A lone tryptophan lies near one edge of the binding site on the target, Protein ApaG, a surface built mostly from β-strands and flanked by loops and a short helix. The starting design is a helical minibinder of 78 residues.

Target sequence: MDVSQPRIQIQVHTKYVEEQSNPELARYIFAYIITIKNHSSESVQLLSRRWLITDANGKQISVEGDGVVGQQPFIDAGDEYTYSSGTALDTPVGVMQGQYIMHDAQGKEFVVEIEPFRLAVPNILN

Starting binder: DEEDDLLEIFREVVEELDEETGRDIEELFTEESIRDFIDGVKEVQAEFPGGNPRSLMRFYILAFLDANGNDEFLEFFV

Here is the predicted structure of the unmutated complex.
Amino acid sequence: MDVSQPRIQIQVHTKYVEEQSNPELARYIFAYIITIKNHSSESVQLLSRRWLITDANGKQISVEGDGVVGQQPFIDAGDEYTYSSGTALDTPVGVMQGQYIMHDAQGKEFVVEIEPFRLAVPNILN
Amino acid sequence: DEEDDLLEIFREVVEELDEETGRDIEELFTEESIRDFIDGVKEVQAEFPGGNPRSLMRFYILAFLDANGNDEFLEFFV
């Protein structure tokens, strides 16, 4: 019997949202679009997320909470779930990373790592 | 039409946020801000067609609230 945790793939796209940003006040808004793909043979459920957000000055913010965007979705075997959210940075560049806390089909908790991804204002030359 | 659909999504998301936060946030939005949210969702969907319009709308609403000094919503933003 193979008792390894379910195989979950995370894909991330990011977008700078200039209409909500104010560089004069050091406020840079980024959207991210995340797709969670369930490559296992059984359903999983997303319960909570943990984020570490690091800006270009090295300032770090930790966030954790139930669900994502007010949802704790079940993701059926071979299926995927896509959601969008975002964050504010004090700098035009930063990094996000974190974890999802999930349940497998038997209700056993497992952690999915979210590899660091960059948030950056496009076409910036420093 | 597409804009009417997104306006309905806006109303539904606001209702969900009211429930999550225990507040009544509808009065914080103007016609201009609602237009901006709709336009933003359309722009992101055009660039990333797999994007969920409901979660995008939620993001734009929360970003607006944060930008206008409503810090109590930051925990729902990310």

All structures and changes in binding described here are computational predictions, not laboratory measurements. Each variant is made from, and compared with, the best design so far, called the incumbent.

## Variant 1: S55N

S55N is predicted to be neutral, and the starting design stays. In binder helix 3, asparagine does what serine did, resting against target Val69, Tyr83 and Ser84 and hydrogen bonding to the Ser84 backbone.

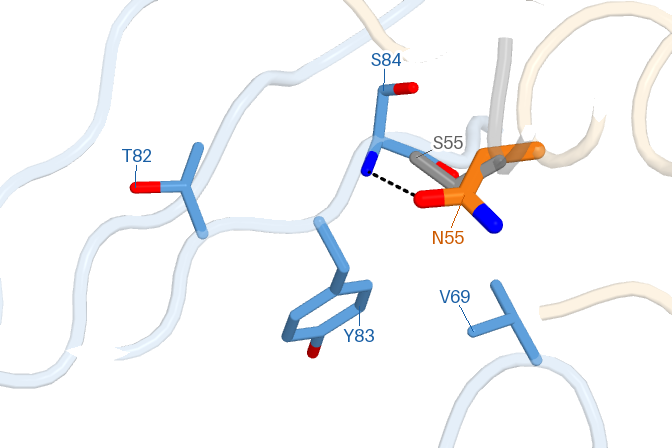
S55N beside target Val69, Tyr83 and Ser84, with the old side chain gray, the new one orange and target residues blue. Dashes in these pictures mark polar contacts in a single prediction; the text counts only contacts that most of the models share.

## Variant 2: V44F/A63K/A67L

V44F/A63K/A67L is a poorer predicted binder. It enlarges three small side chains that face target Lys15, Ile33, Gln20 and Arg27. Crowding is plausible, but the modelled complex is too uncertain to show it.

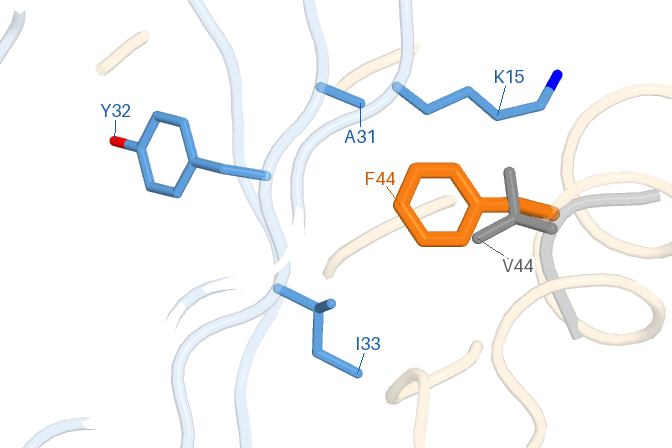
V44F with target Lys15, Ala31, Tyr32 and Ile33.

## Variant 3: S55N/E75R/V78Q

With S55N/E75R/V78Q, the modelled interaction gets much stronger, and this becomes the incumbent. The binder's terminal valine lay against target Trp51, Ile53, Val63 and Thr87. Glutamine still touches Val63, but hydrogen bonds to Thr87 and, through its backbone, to Trp51. Binder Arg75 preserves a backbone bond to target Arg49. Since S55N alone was neutral, a better anchored terminus is a reasonable explanation, though its contribution is not isolated.

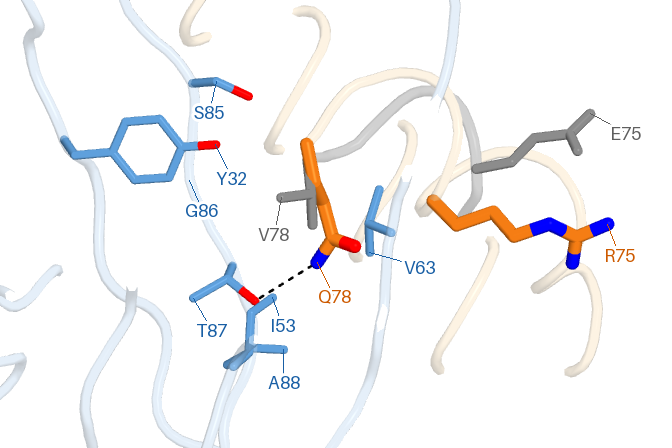
V78Q and E75R, with target residues including Ile53, Val63 and Thr87.

## Variant 4: G40W/V44W/N55K

The predicted effect of G40W/V44W/N55K is strongly negative, and the binder cannot be placed reliably. Two tryptophans may be too bulky where helix 2 skims target Val17, and lysine may not reproduce asparagine's bond to target Ser84.

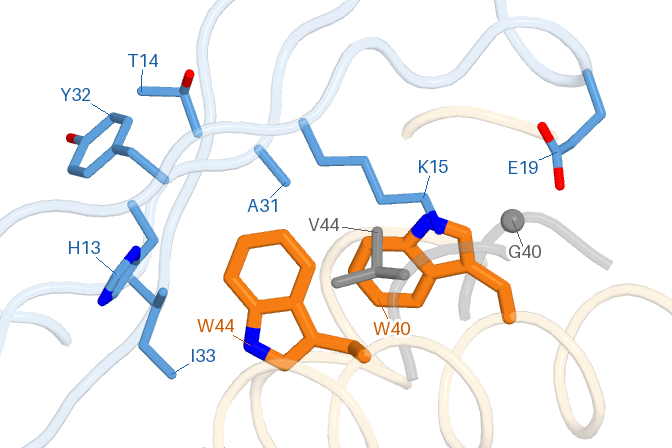
G40W and V44W, with target residues including Lys15, Glu19 and Ile33.

## Variant 5: D36S

D36S is predicted to be highly beneficial and is carried forward. The aspartate in binder helix 2 held a negative charge close to target Glu19. Serine keeps the backbone bond to target Gln20 and adds hydrogen bonds to both residues. The gain probably comes from replacing repulsion with a small hydrogen bond donor.

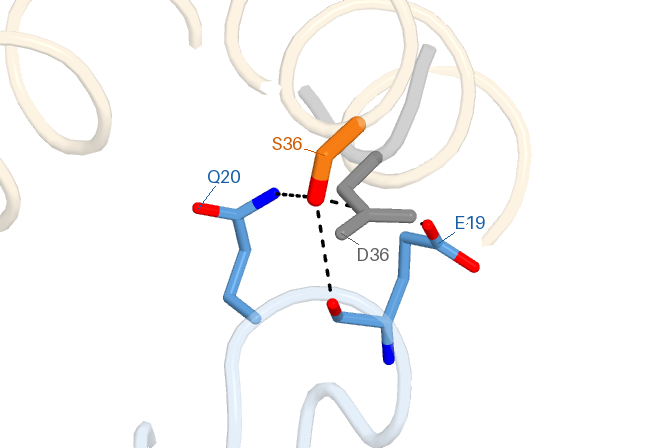
D36S beside target Glu19 and Gln20.

## Variant 6: F59W/R75K/F76M

F59W/R75K/F76M makes a much poorer predicted binder. Binder Phe59 bridged two target strands, Ile29 to Ala31 and Ser85 to Thr87. Tryptophan bonds to the target's Gly86 backbone and reaches Ala88, but leaves Phe30, Ala31 and Ser85, suggesting a poorer fit. Binder positions 75 and 76 also lose touch with target Arg49, so the cause may be shared.

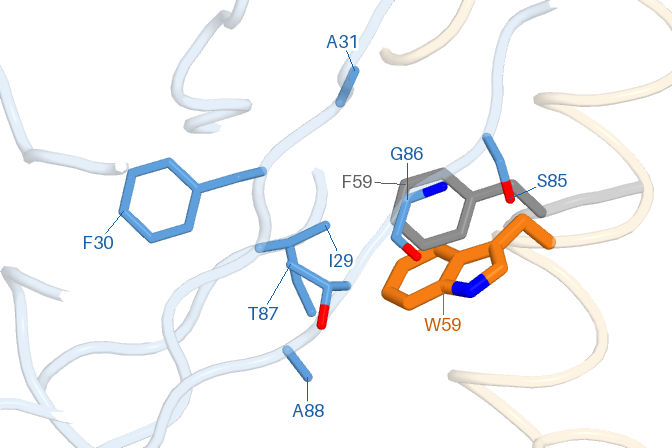
F59W among target Ile29 to Ala31 and Ser85 to Ala88.

## Variant 7: R11E/E43D/V44I

Under R11E/E43D/V44I, the modelled interaction gets far weaker. Binder Glu43 hydrogen bonded to the backbone of target Glu18 and Glu19. Aspartate, apparently too short, loses these bonds while holding its charge near Glu19. Binder Ile44 meets target Lys15, binder Ser36 loses hydrogen bonds, and position 11 stays off the interface.

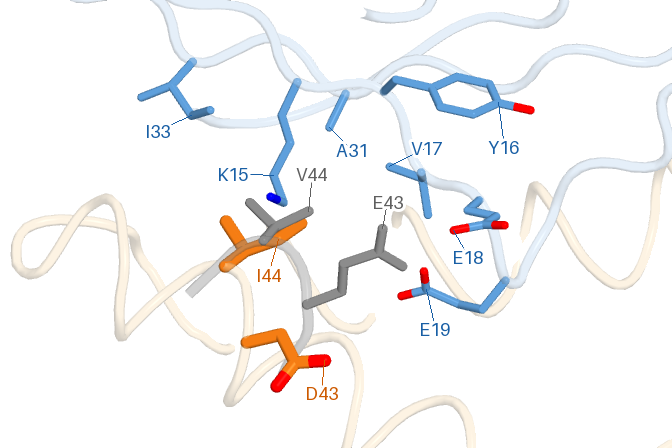
E43D and V44I, with target residues including Lys15, Val17, Glu18 and Glu19.

## Variant 8: F37M/N55S/F59M

F37M/N55S/F59M is predicted to be strongly deleterious. Contacts at binder positions 37 and 55 persist, but Met59 retains only target Ala31 and Ser85, and binder Ser36 loses hydrogen bonds. A flexible methionine probably covers the sheet less well than a flat ring.

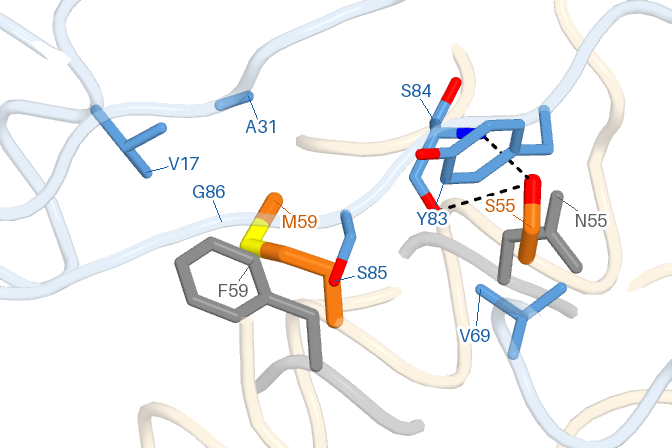
F59M and N55S, with target residues including Ala31, Val69, Ser84 and Ser85.

## Variant 9: F76R

F76R has a large negative predicted effect. The phenylalanine in binder helix 4 only grazed target Arg49, so its direct contacts explain little. Binder Asn55 and Arg58 let go of target Ser84 and Val69, respectively, hinting that the ring supports the binder's own structure.

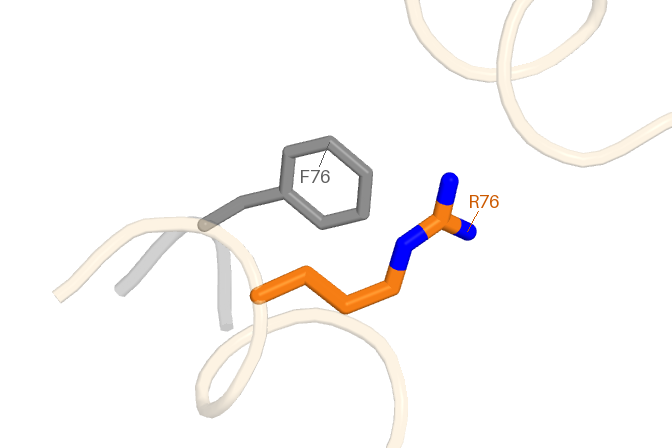
F76R, with the old binder superposed on the new pose and no target residue near enough to draw.

## Variant 10: D39R/G50N/Y60F

D39R/G50N/Y60F is a better predicted binder and becomes the incumbent. At binder position 39, a like charge beside target Glu19 gives way to a salt bridge. Binder Asn50 brushes target Ile33 and Thr82, while Phe60 keeps tyrosine's contacts with target Val17 and Gln20. The charge reversal is an appealing explanation, but it is never tested alone.

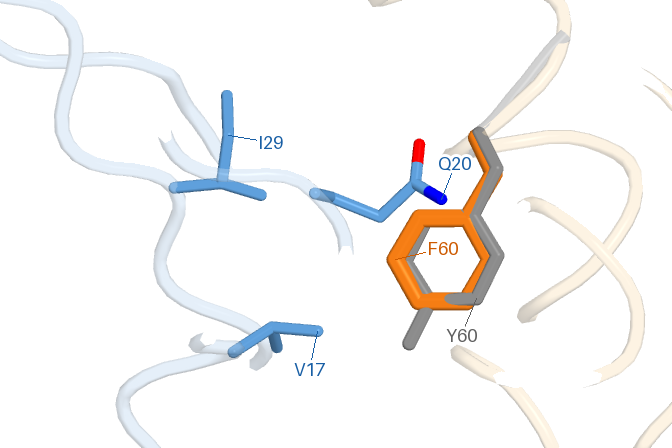
Y60F with target Val17, Gln20 and Ile29.

## Variant 11: E47S/N55V/F59Q

E47S/N55V/F59Q greatly weakens the modelled interaction and leaves the binder's position uncertain. It removes the side chains that formed a salt bridge with target Lys15, bonded to target Ser84 and covered the sheet. Any of these losses could matter.

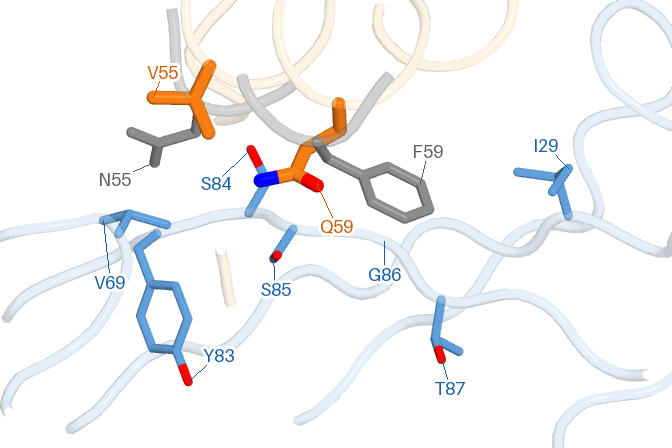
F59Q and N55V, with target residues including Ile29, Val69 and Ser84.

## Variant 12: V44I

V44I alone is predicted to be highly deleterious. Valine sat against target Val17, whereas isoleucine meets target Lys15. Neighbouring binder Glu43 also turns to Lys15, giving up target Val17 and its bond to the Glu18 backbone. One extra carbon seems enough to disturb the seating of helix 2.

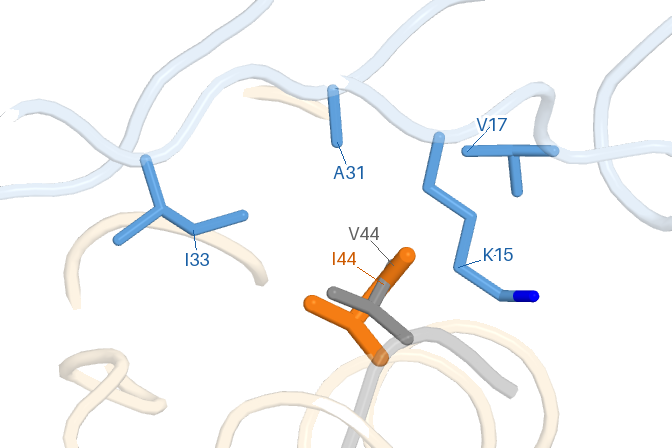
V44I among target Lys15, Val17, Ala31 and Ile33.

## Variant 13: V44I/Q45L/A63L

For V44I/Q45L/A63L, the predicted effect is strongly negative. Here binder Ile44 keeps target Val17 and adds Ala31, while position 45 stays clear. Binder Leu63 presses on target Arg27 and Ile29, perhaps displacing its neighbours: binder Asp66 loses its salt bridge to Arg27, and Phe59 leaves target Phe30 and Ala31.

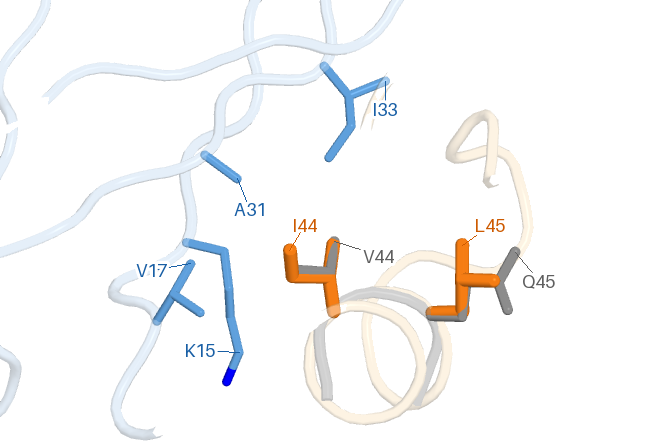
V44I and Q45L with target Lys15, Val17, Ala31 and Ile33.

## Variant 14: V44I/N52T/R58Q

V44I/N52T/R58Q yields a poorer predicted binder. Binder Ile44 trades target Val17 for Lys15, and Gln58 lacks arginine's contact with target Val69. In the binder's loop, Thr52 adds contact with target Thr82 and side-chain bonding to Ser84, evidently without offsetting the losses.

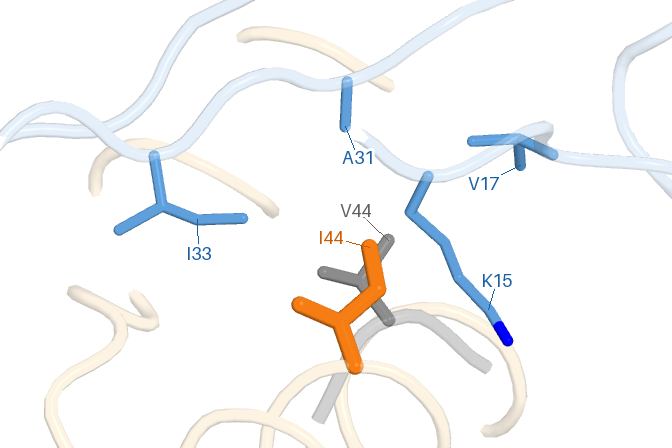
V44I near target Lys15, Val17, Ala31 and Ile33.

## Variant 15: F60T

With F60T, the modelled interaction gets weaker. Threonine still touches target Gln20 but no longer reaches Val17, which also loses contact with binder Val44. The larger ring probably helps enclose this hydrophobic spot.

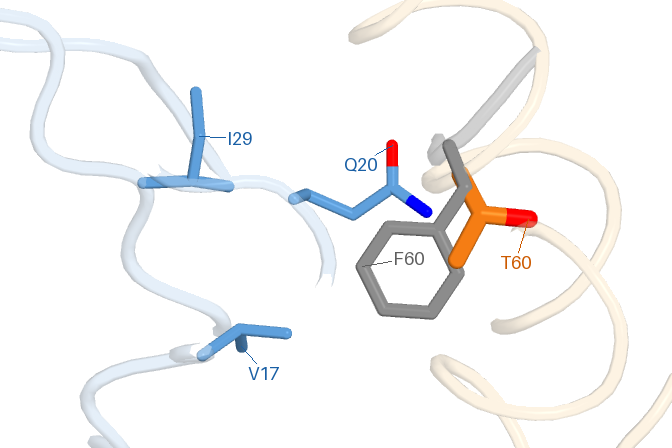
F60T with target Val17, Gln20 and Ile29.

## Variant 16: N52I/R58M/D66F

N52I/R58M/D66F is predicted to be severely deleterious. The original residues contacted target Ser84, Val69 and Arg27, respectively. Phenylalanine cannot form aspartate's salt bridge, but without a dependable model of the complex the cause remains open.

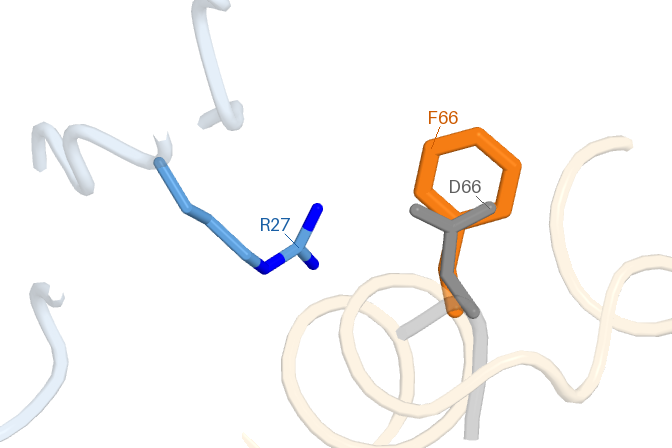
D66F beside target Arg27, with the variant superposed on the earlier design's pose.

## Variant 17: R39S/F48L/G51K

R39S/F48L/G51K is a far poorer predicted binder. Serine forfeits the salt bridge to target Glu19, and leucine holds target His13 and Ile33 but not Lys15. Binder Lys51 finds no lasting partner, and binder Asn55 detaches from target Ser84, possibly because the loop needs its glycine.

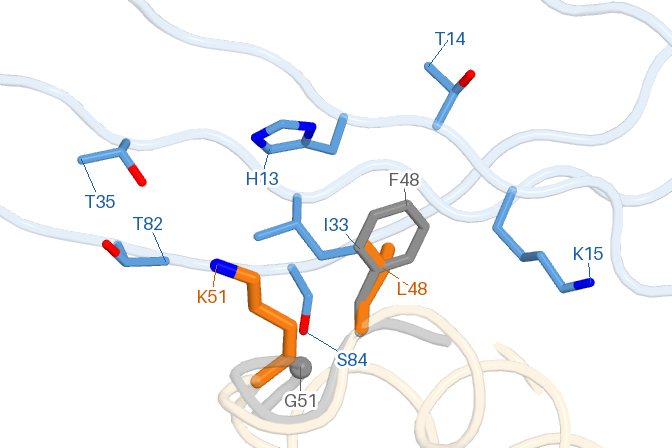
F48L and G51K, with target residues including His13, Lys15, Ile33 and Ser84.

## Variant 18: R39Q/G40R/D66E

R39Q/G40R/D66E has a strongly negative predicted effect. Binder Glu66 maintains the salt bridge to target Arg27, but Gln39 loses the one to target Glu19. Binder Arg40 touches Glu19 without restoring that pairing, and binder Ser36 loses hydrogen bonds. The exact placement of the positive charge appears to matter.

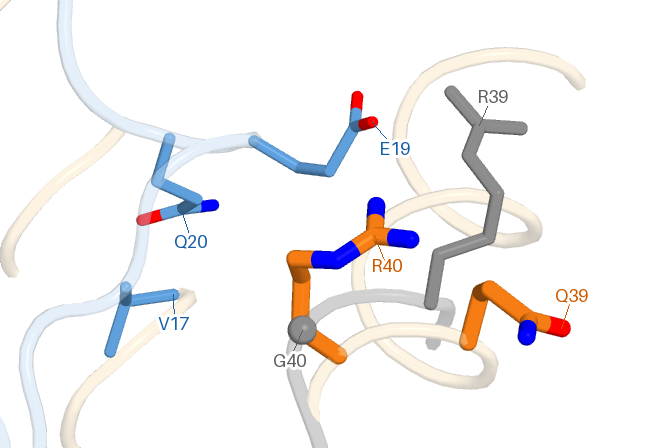
G40R and R39Q with target Val17, Glu19 and Gln20.

## The resulting design

The best design is variant 10, which carries D36S/D39R/G50N/S55N/Y60F/E75R/V78Q. It is a far better predicted binder than the starting design, with a confidently modelled interface.

Final binder: DEEDDLLEIFREVVEELDEETGRDIEELFTEESIRSFIRGVKEVQAEFPNGNPRNLMRFFILAFLDANGNDEFLRFFQ

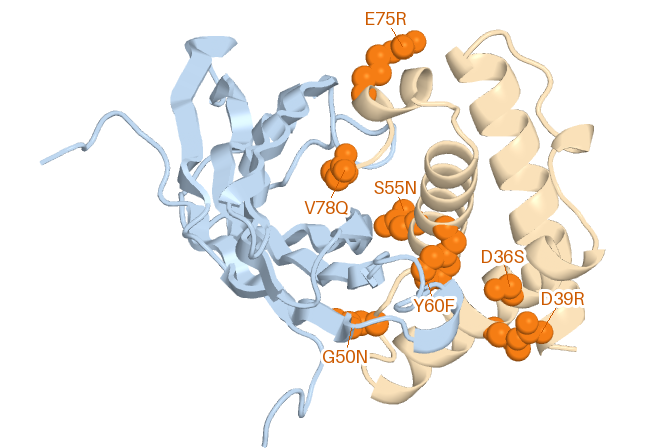
The final complex, with the target pale blue, the binder pale orange and side chains that differ from the start as orange spheres.

Around the target's acidic short helix, the predictions favor a small hydrogen bond donor at binder position 36, the one gain traced to a single change. Combined changes also point to arginine at 39 and a glutamate at 43 long enough to reach the target backbone. Against target Val17, they favor valine at binder position 44 and an aromatic ring at 60.

Across the sheet, the favored binder has phenylalanines at 48 and 59, a small polar residue at 55 for target Ser84, and glutamine at 78 near target Trp51 and Thr87. Acidic residues at binder positions 47 and 66 pair with target Lys15 and Arg27. Most of these preferences rest on changes made together.

The predictions disfavor aspartate near target Glu19, extra bulk at binder positions 40, 44 and 63, and replacement of binder Phe76, which seems to matter despite scarcely meeting the target.